Reshaping a nanobody against a DUF1508 domain-containing protein

A cysteine in a loop of the target, a DUF1508 domain-containing protein from Bacteroidota, lay cradled by tyrosine, tryptophan, alanine and arginine side chains from the starting nanobody. The rest of the site spread across a nearby phenylalanine and the adjoining strands. All structures and binding outcomes described here were predicted by computation, and none was measured.

Target sequence: MILEFTDDEITPIHTKNMKREPTFEIARSRDKKYYWNLKASFGQVLLTSGIYSSKDNCIEGIVLSKESIKNSNFLPQQTTNGEYYIVQISIDCQFLSRSEFYSTKESMEIGLIAIKKCIPIADIFEIL

Starting nanobody: QVQLVESGGGLVQAGGSLRLSCAASGFISINSMSYWYRQAPGKEREWVAAILYAGDLIRYADSVKGRFTISRDNAKNTVYLQMNSLKPEDTAVYYCNVRDAERFLEGINYWGQGTQVTVSA

Predicted complex (target, then binder):
Amino acid sequence: MILEFTDDEITPIHTKNMKREPTFEIARSRDKKYYWNLKASFGQVLLTSGIYSSKDNCIEGIVLSKESIKNSNFLPQQTTNGEYYIVQISIDCQFLSRSEFYSTKESMEIGLIAIKKCIPIADIFEIL
Amino acid sequence: QVQLVESGGGLVQAGGSLRLSCAASGFISINSMSYWYRQAPGKEREWVAAILYAGDLIRYADSVKGRFTISRDNAKNTVYLQMNSLKPEDTAVYYCNVRDAERFLEGINYWGQGTQVTVSA
């Protein structure tokens, strides 16, 4: 007989039956503020958020990211060195997150497809 | 580092016009995202307009489309909001906001002090 796990000790038991690859991971910045990363399978970071003053605001940012998945919410960009990246904005144009840098426009477009597929299925984890 | 100073607010009759300015002291990247927000008494701050990058993308809230125009003068390091056909519901403190998306983890998110706009009936 396997003992039941408590909510404050481990990941919920029903999530163990399906390997959950994409995650929104909440992390701490150096100045003790919060941000999140959207990670794909094997840990590749697809999106990194801005900085939040509280964990609750960071979680709200993740919820807003999940609500901001239309093409108009993703803005292709170039760095000053000519690399490509994507900025995610909310419906009211608030900055939500930025993608990794891509060397070509084509890899950026493939990256966007991955981002839009991962966001709806990614669960939230907190890194302690 | 960068300081934003709004100006151009004031009292105006309904149907009138005002031009707000947001002057930045210091370097603002061509990759910056510039915004106008407003906050009426007792209400939450709301987004009004955005001009992203070097002016490649311009967006407006539905409530101001066709009446307000955001623009940018890179040589003067200044963002403008031309407000025409003003209505009493446009009464608010207007705030300028600038973000640098390329270096976002450095916490580059600047706000001005605000400028009051009052539209009388």
């Amino acid at each position: 007989m396997i003992l039941e796990f408590t909510d404050d000790e481990i990941t919920p038991i029903h999530t163990k039956n399906m390997k959950r690859e994409p995650t929104f991971e909440i992390a701490r910045s150096r100045d003790k503020k919060y941000y999140w990363n959207l990670k794909a399978s094997f840990g590749q970071v697809l999106l990194t958020s801005g900085i939040y003053s509280s964990k609750d605001n960071c979680i709200e940012g993740i919820v807003l990211s999940k609500e901001s998945i239309k093409n108009s919410n993703f803005l292709p960009q170039q760095t000053t060195n000519g690399e490509y990246y994507i900025v995610q904005i909310s419906i009211d144009c608030q900055f939500l997150s930025r993608s990794e840098f891509y060397s070509t426009k084509e890899s950026m477009e493939i990256g966007l497809i991955a981002i839009k597929k991962c966001i709806p299925i990614a669960d939230i984890f907190e890194i302690l | 580092q960068v300081q934003l100073v709004e100006s151009g607010g004031g009292l105006v009759q309904a149907g009138g016009s005002l031009r707000l300015s947001c002057a930045a002291s210091g370097f603002i990247s061509i990759n910056s995202m510039s915004y106008w927000y407003r906050q009426a008494p007792g209400k939450e701050r709301e987004w009004v307009a955005a001009i992203l990058y070097a002016g490649d993308l311009i967006r407006y809230a539905d409530s101001v489309k066709g009446r307000f125009t955001i623009s940018r003068d890179n040589a003067k390091n200044t963002v403008y909001l031309q407000m025409n056909s003003l209505k009493p519901e446009d009464t608010a403190v207007y705030y300028c906001n600038v973000r640098d998306a390329e270096r976002f983890l450095e916490g580059i998110n600047y706000w001005g002090q605000g400028t009051q706009v009052t539209v009388s009936a």

Residues are numbered sequentially along each chain, not by an antibody scheme. The cysteine, target C93, met binder Y35, W47, A50 and R59. Binder M33 and F104 rested on target F95, CDR2 covered target L75, and CDR3 reached target T48, T79 and R98. The starting nanobody was the first running best.

The first design carried E102L in CDR3, where the glutamate lay against target T79 and hydrogen-bonded through its own backbone to target R98. It was predicted to bind worse. The leucine variant could not be placed reliably on the target, so there were no contacts to explain the loss.

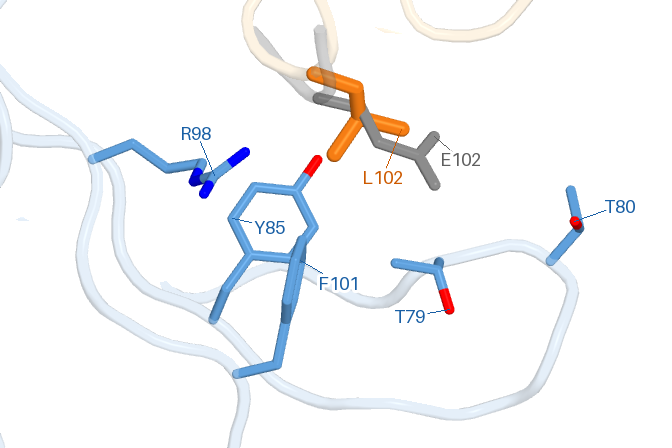
E102L is shown with the old side chain in gray, the new one in orange, and target T79, T80, Y85, R98 and F101 in blue. Only one of the repeated predictions is pictured each time, with dashes for its possible hydrogen bonds; the text follows the consensus of the predictions, so the two can differ.

In CDR2, R59L replaced an arginine that leaned on target C93. Predicted affinity fell sharply. No dependable binding pose emerged, which left open whether the arginine's reach, charge or hydrogen bonding had mattered.

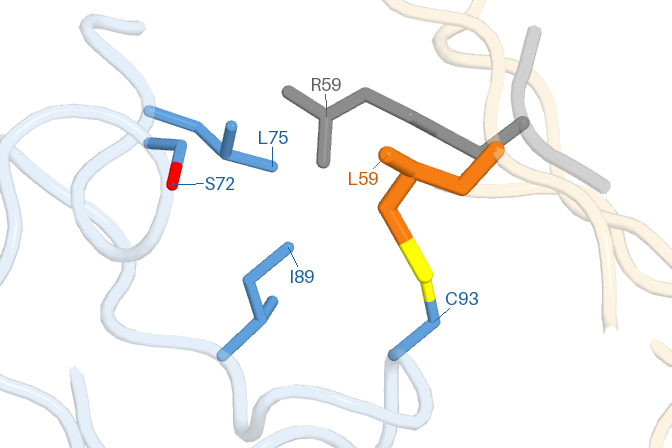
R59L is shown beside target S72, L75, I89 and C93.

E102N put a shorter, neutral amide in place of the glutamate next to target T79 and R98. This design was predicted to bind far worse. Its position on the target was uncertain, but the result suggested that polarity alone could not stand in for glutamate.

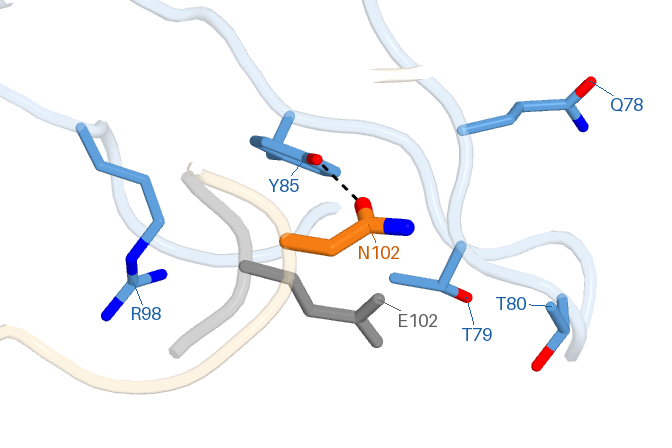
E102N is shown with target Q78, T79, T80, Y85 and R98.

E102H exchanged the same glutamate, with its contacts to target T79 and R98, for an imidazole ring. Predicted affinity fell steeply, again without a trustworthy pose. Histidine can form hydrogen bonds but lacks a negative charge, which may be useful near the target's arginine.

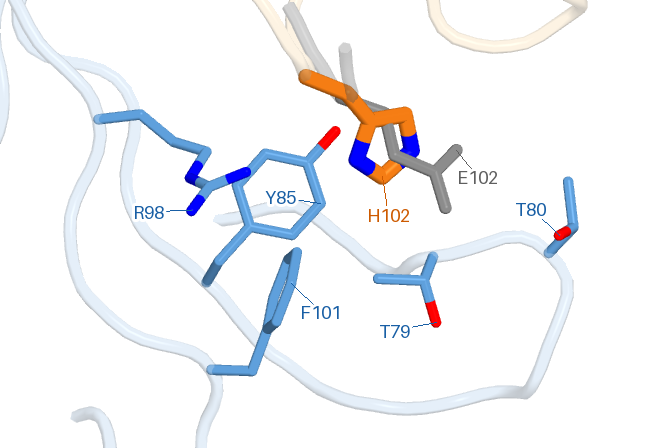
The E102H variant is laid onto the earlier design's pose, near target T79, Y85 and R98.

Further along CDR3, L105P replaced a leucine that touched target T48 and I51. The design was predicted to bind worse. Proline kept T48 and reached the target's own Y35 but let go of I51, while binder F104 lost target T48 and R98. Its short ring and restricted backbone may have shifted this stretch of the loop.

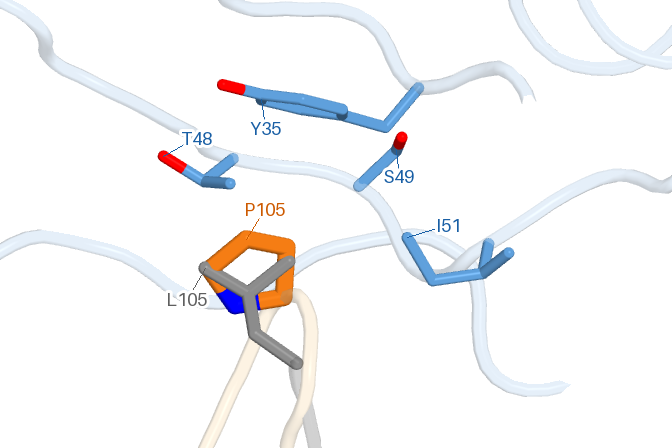
L105P is shown among target Y35, T48, S49 and I51.

With E102Y, a large phenolic side chain took the place of the glutamate beside target T79 and R98. Predicted affinity fell. The modelled complex was too uncertain to interpret, though this was another substitution that removed the carboxylate.

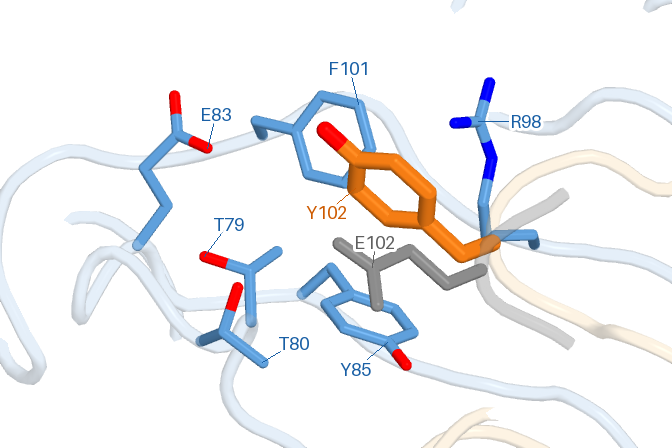
E102Y is shown near target T79, E83, Y85, R98 and F101.

F104L trimmed the CDR3 phenylalanine that spanned target T48, S49, G50, F95 and R98. Predicted affinity was essentially unchanged, and the starting nanobody remained the running best. Leucine held T48, F95 and R98 but missed S49 and G50, and binder L105 lost target T48. A smaller hydrophobic group apparently covered what mattered.

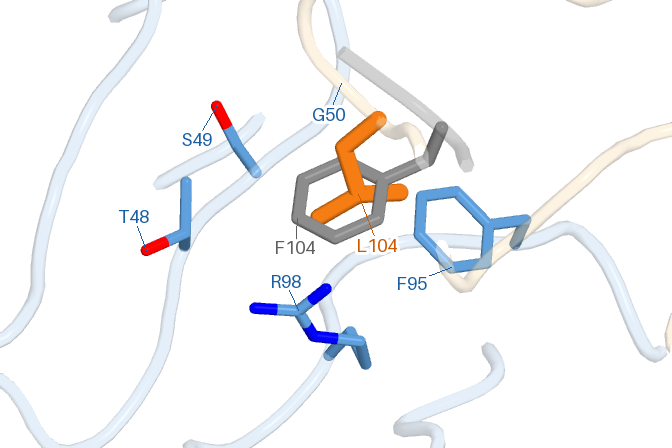
F104L is shown against target T48, S49, G50, F95 and R98.

In CDR1, Y35L replaced a tyrosine that pressed on target C93 and hydrogen-bonded to its backbone. The design was predicted to bind better and became the running best. Leucine only grazed C93, but the backbone of binder E102 gained a hydrogen bond to target Y85, and binder F104 gained target L96 and S97 while leaving T48. Binder Y53 lost target Q77. Removing the bulky ring may have let CDR3 settle more favorably onto the target's strands.

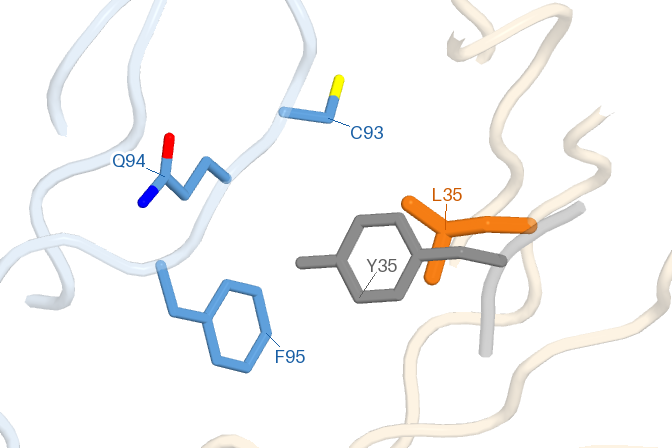
Binder Y35L is shown next to target C93, Q94 and F95.

With Y35L carried forward, E102F replaced a glutamate that now touched target T79 and Y85, hydrogen-bonded to the backbone of T80, and bonded through its own backbone to Y85 and R98. Predicted affinity fell a long way. Phenylalanine lay against target T79, Y85 and F101 and kept the R98 bond, but the bonds to T80 and Y85 disappeared. Binder R59 gained target S72, and binder F104 lost target S49. Aromatic packing seemingly could not repay the loss of glutamate's charge and hydrogen bonding.

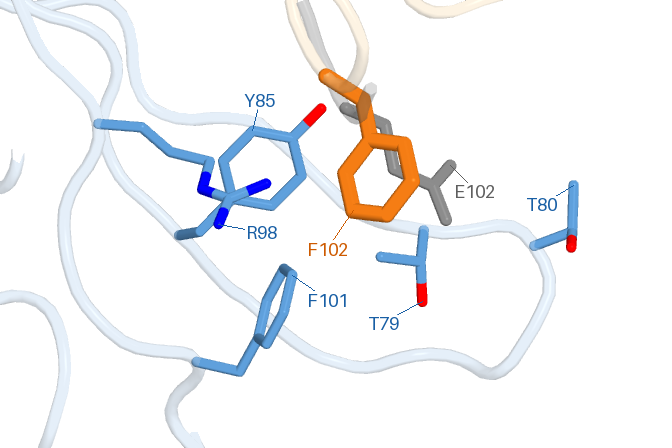
E102F is shown with target T79, T80, Y85, R98 and F101.

N31K altered a CDR1 asparagine that hydrogen-bonded to target Y85 in the running best. This design was predicted to bind worse. Lysine found no lasting partner, binder E102 lost its backbone bonds to target Y85 and R98, and binder F104 left target S49, although binder Y37 gained a bond to target Q94. The short amide may have helped hold CDR1 and CDR3 in register around Y85.

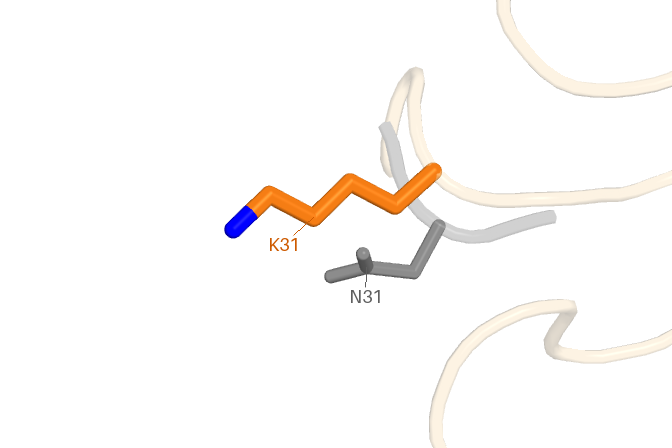
N31K is shown with the old binder laid onto the new pose.

L57S put a small polar residue where a CDR2 leucine rested on target L75. Predicted affinity fell. Serine scarcely reached L75, so the likely cost was the hydrophobic contact between the two leucines.

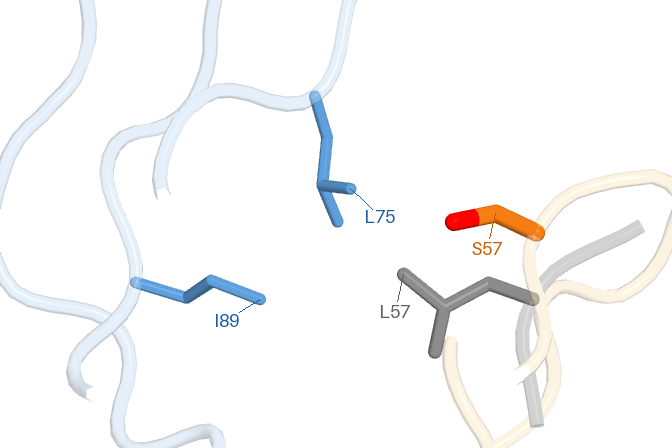
L57S is shown beside target L75 and I89.

F104P replaced the ring that now lay across target S49, G50 and F95 through R98. Predicted affinity held about level, and the substitution was not kept. Proline touched only target F95 and R98. Binder A101 picked up target V87, binder L105 traded target R98 for target Y35, and binder E102 lost its backbone bond to target Y85. As with leucine here, keeping contact with F95 and R98 seemed to be enough.

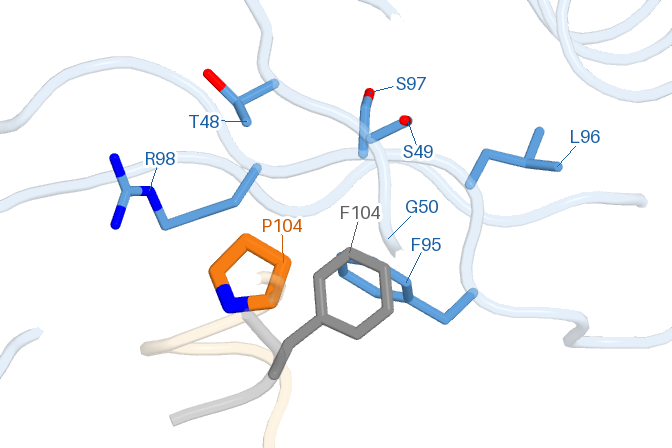
F104P is shown against target T48 through G50 and F95 through R98.

N31Y swapped the asparagine bonded to target Y85 for a tyrosine. The design was predicted to bind far worse. It had no reliable pose, but together with the lysine result it suggested that longer side chains could not reproduce the asparagine's fit.

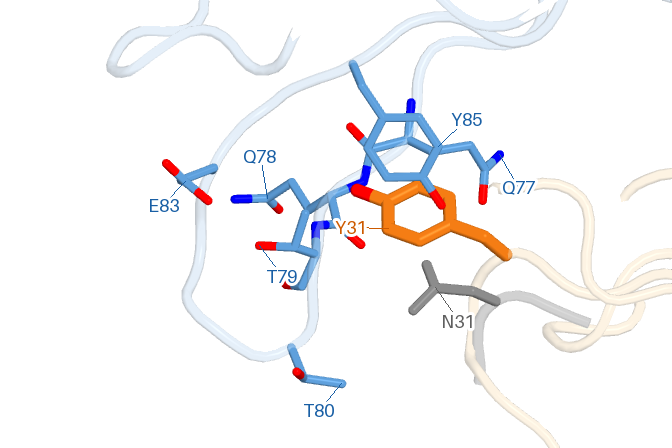
The N31Y variant is laid onto the earlier design's pose, near target Q77, T79 and Y85.

At the base of CDR3, R99A cut back an arginine that touched target F95. Predicted affinity rose, making Y35L+R99A the running best. Alanine still touched F95, binder Y37 regained its hydrogen bond to target Q94, and binder R59 reached target S72. Binder E102, however, lost target T79 and its backbone bonds to Y85 and R98. Shedding a long, charged side chain beside the hydrophobic F95 may have eased the fit of that target loop.

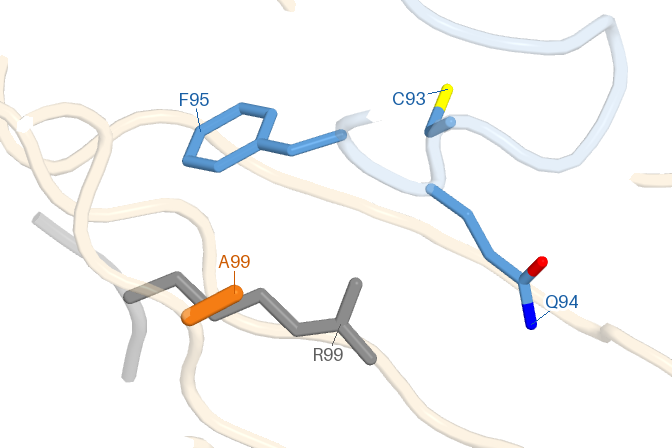
R99A is shown next to target C93, Q94 and F95.

On that background, L105I changed the branching of a leucine that contacted target T48, S49 and R98. The design was predicted to bind better and became the running best. Isoleucine kept the same partners, while binder A101 gained target Y85 and binder E102 recovered target T79 and its backbone bond to R98. Branching closer to the backbone may have steadied CDR3 while preserving the hydrophobic reach that proline lacked.

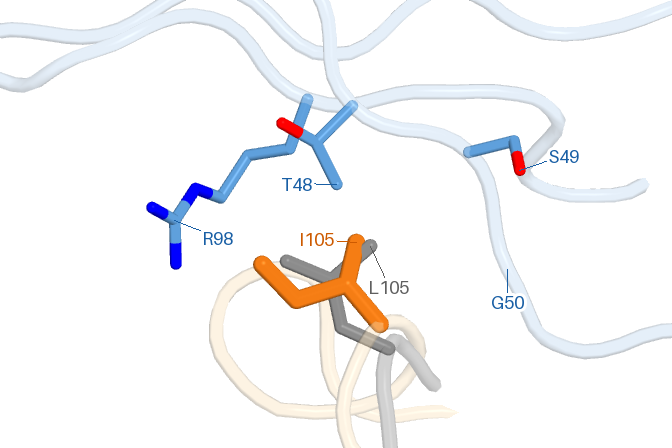
L105I is shown with target T48, S49, G50 and R98.

The best design overall was Y35L+R99A+L105I. It had a confidently modelled interface and was predicted to bind far better than the starting nanobody.

Final sequence: QVQLVESGGGLVQAGGSLRLSCAASGFISINSMSLWYRQAPGKEREWVAAILYAGDLIRYADSVKGRFTISRDNAKNTVYLQMNSLKPEDTAVYYCNVADAERFIEGINYWGQGTQVTVSA

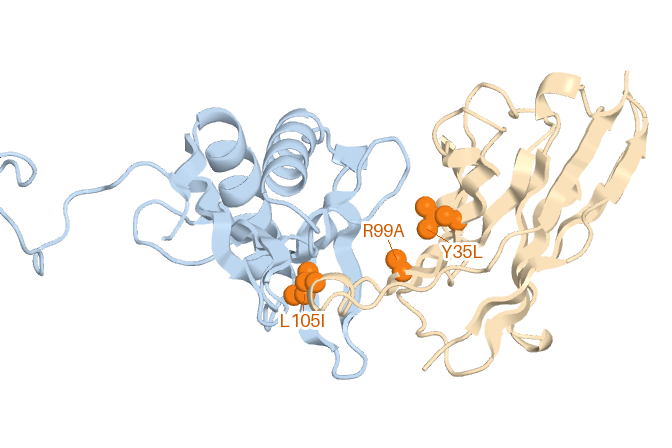
The whole final complex is shown with the target in pale blue, the binder in pale orange, and the Y35L, R99A and L105I side chains as orange spheres.

Taken together, the predictions favored a binder that fitted closely around the target loop from D92 to F95, with leucine over tyrosine at binder position 35 and alanine over arginine at 99. They favored keeping binder R59, which ended up touching target C93 and bonding to the backbone of target S72, and a hydrophobic L57 against target L75. Binder M33, Y37, W47, A50 and A101 also lined the loop, but they were never varied, so their preferences remained unknown.

Along the target's strands, the predictions favored asparagine at binder position 31 to bond with target Y85, glutamate at 102 beside target T79, Y85 and R98, and isoleucine at 105 against target T48, S49 and R98. Binder position 104 was tolerant despite its broad footprint, accepting smaller nonpolar residues that still met target F95 and R98. The changes to avoid, on predicted affinity, were long or bulky residues at 31, serine at 57, leucine at 59, proline at 105, and every replacement tried for the glutamate at 102.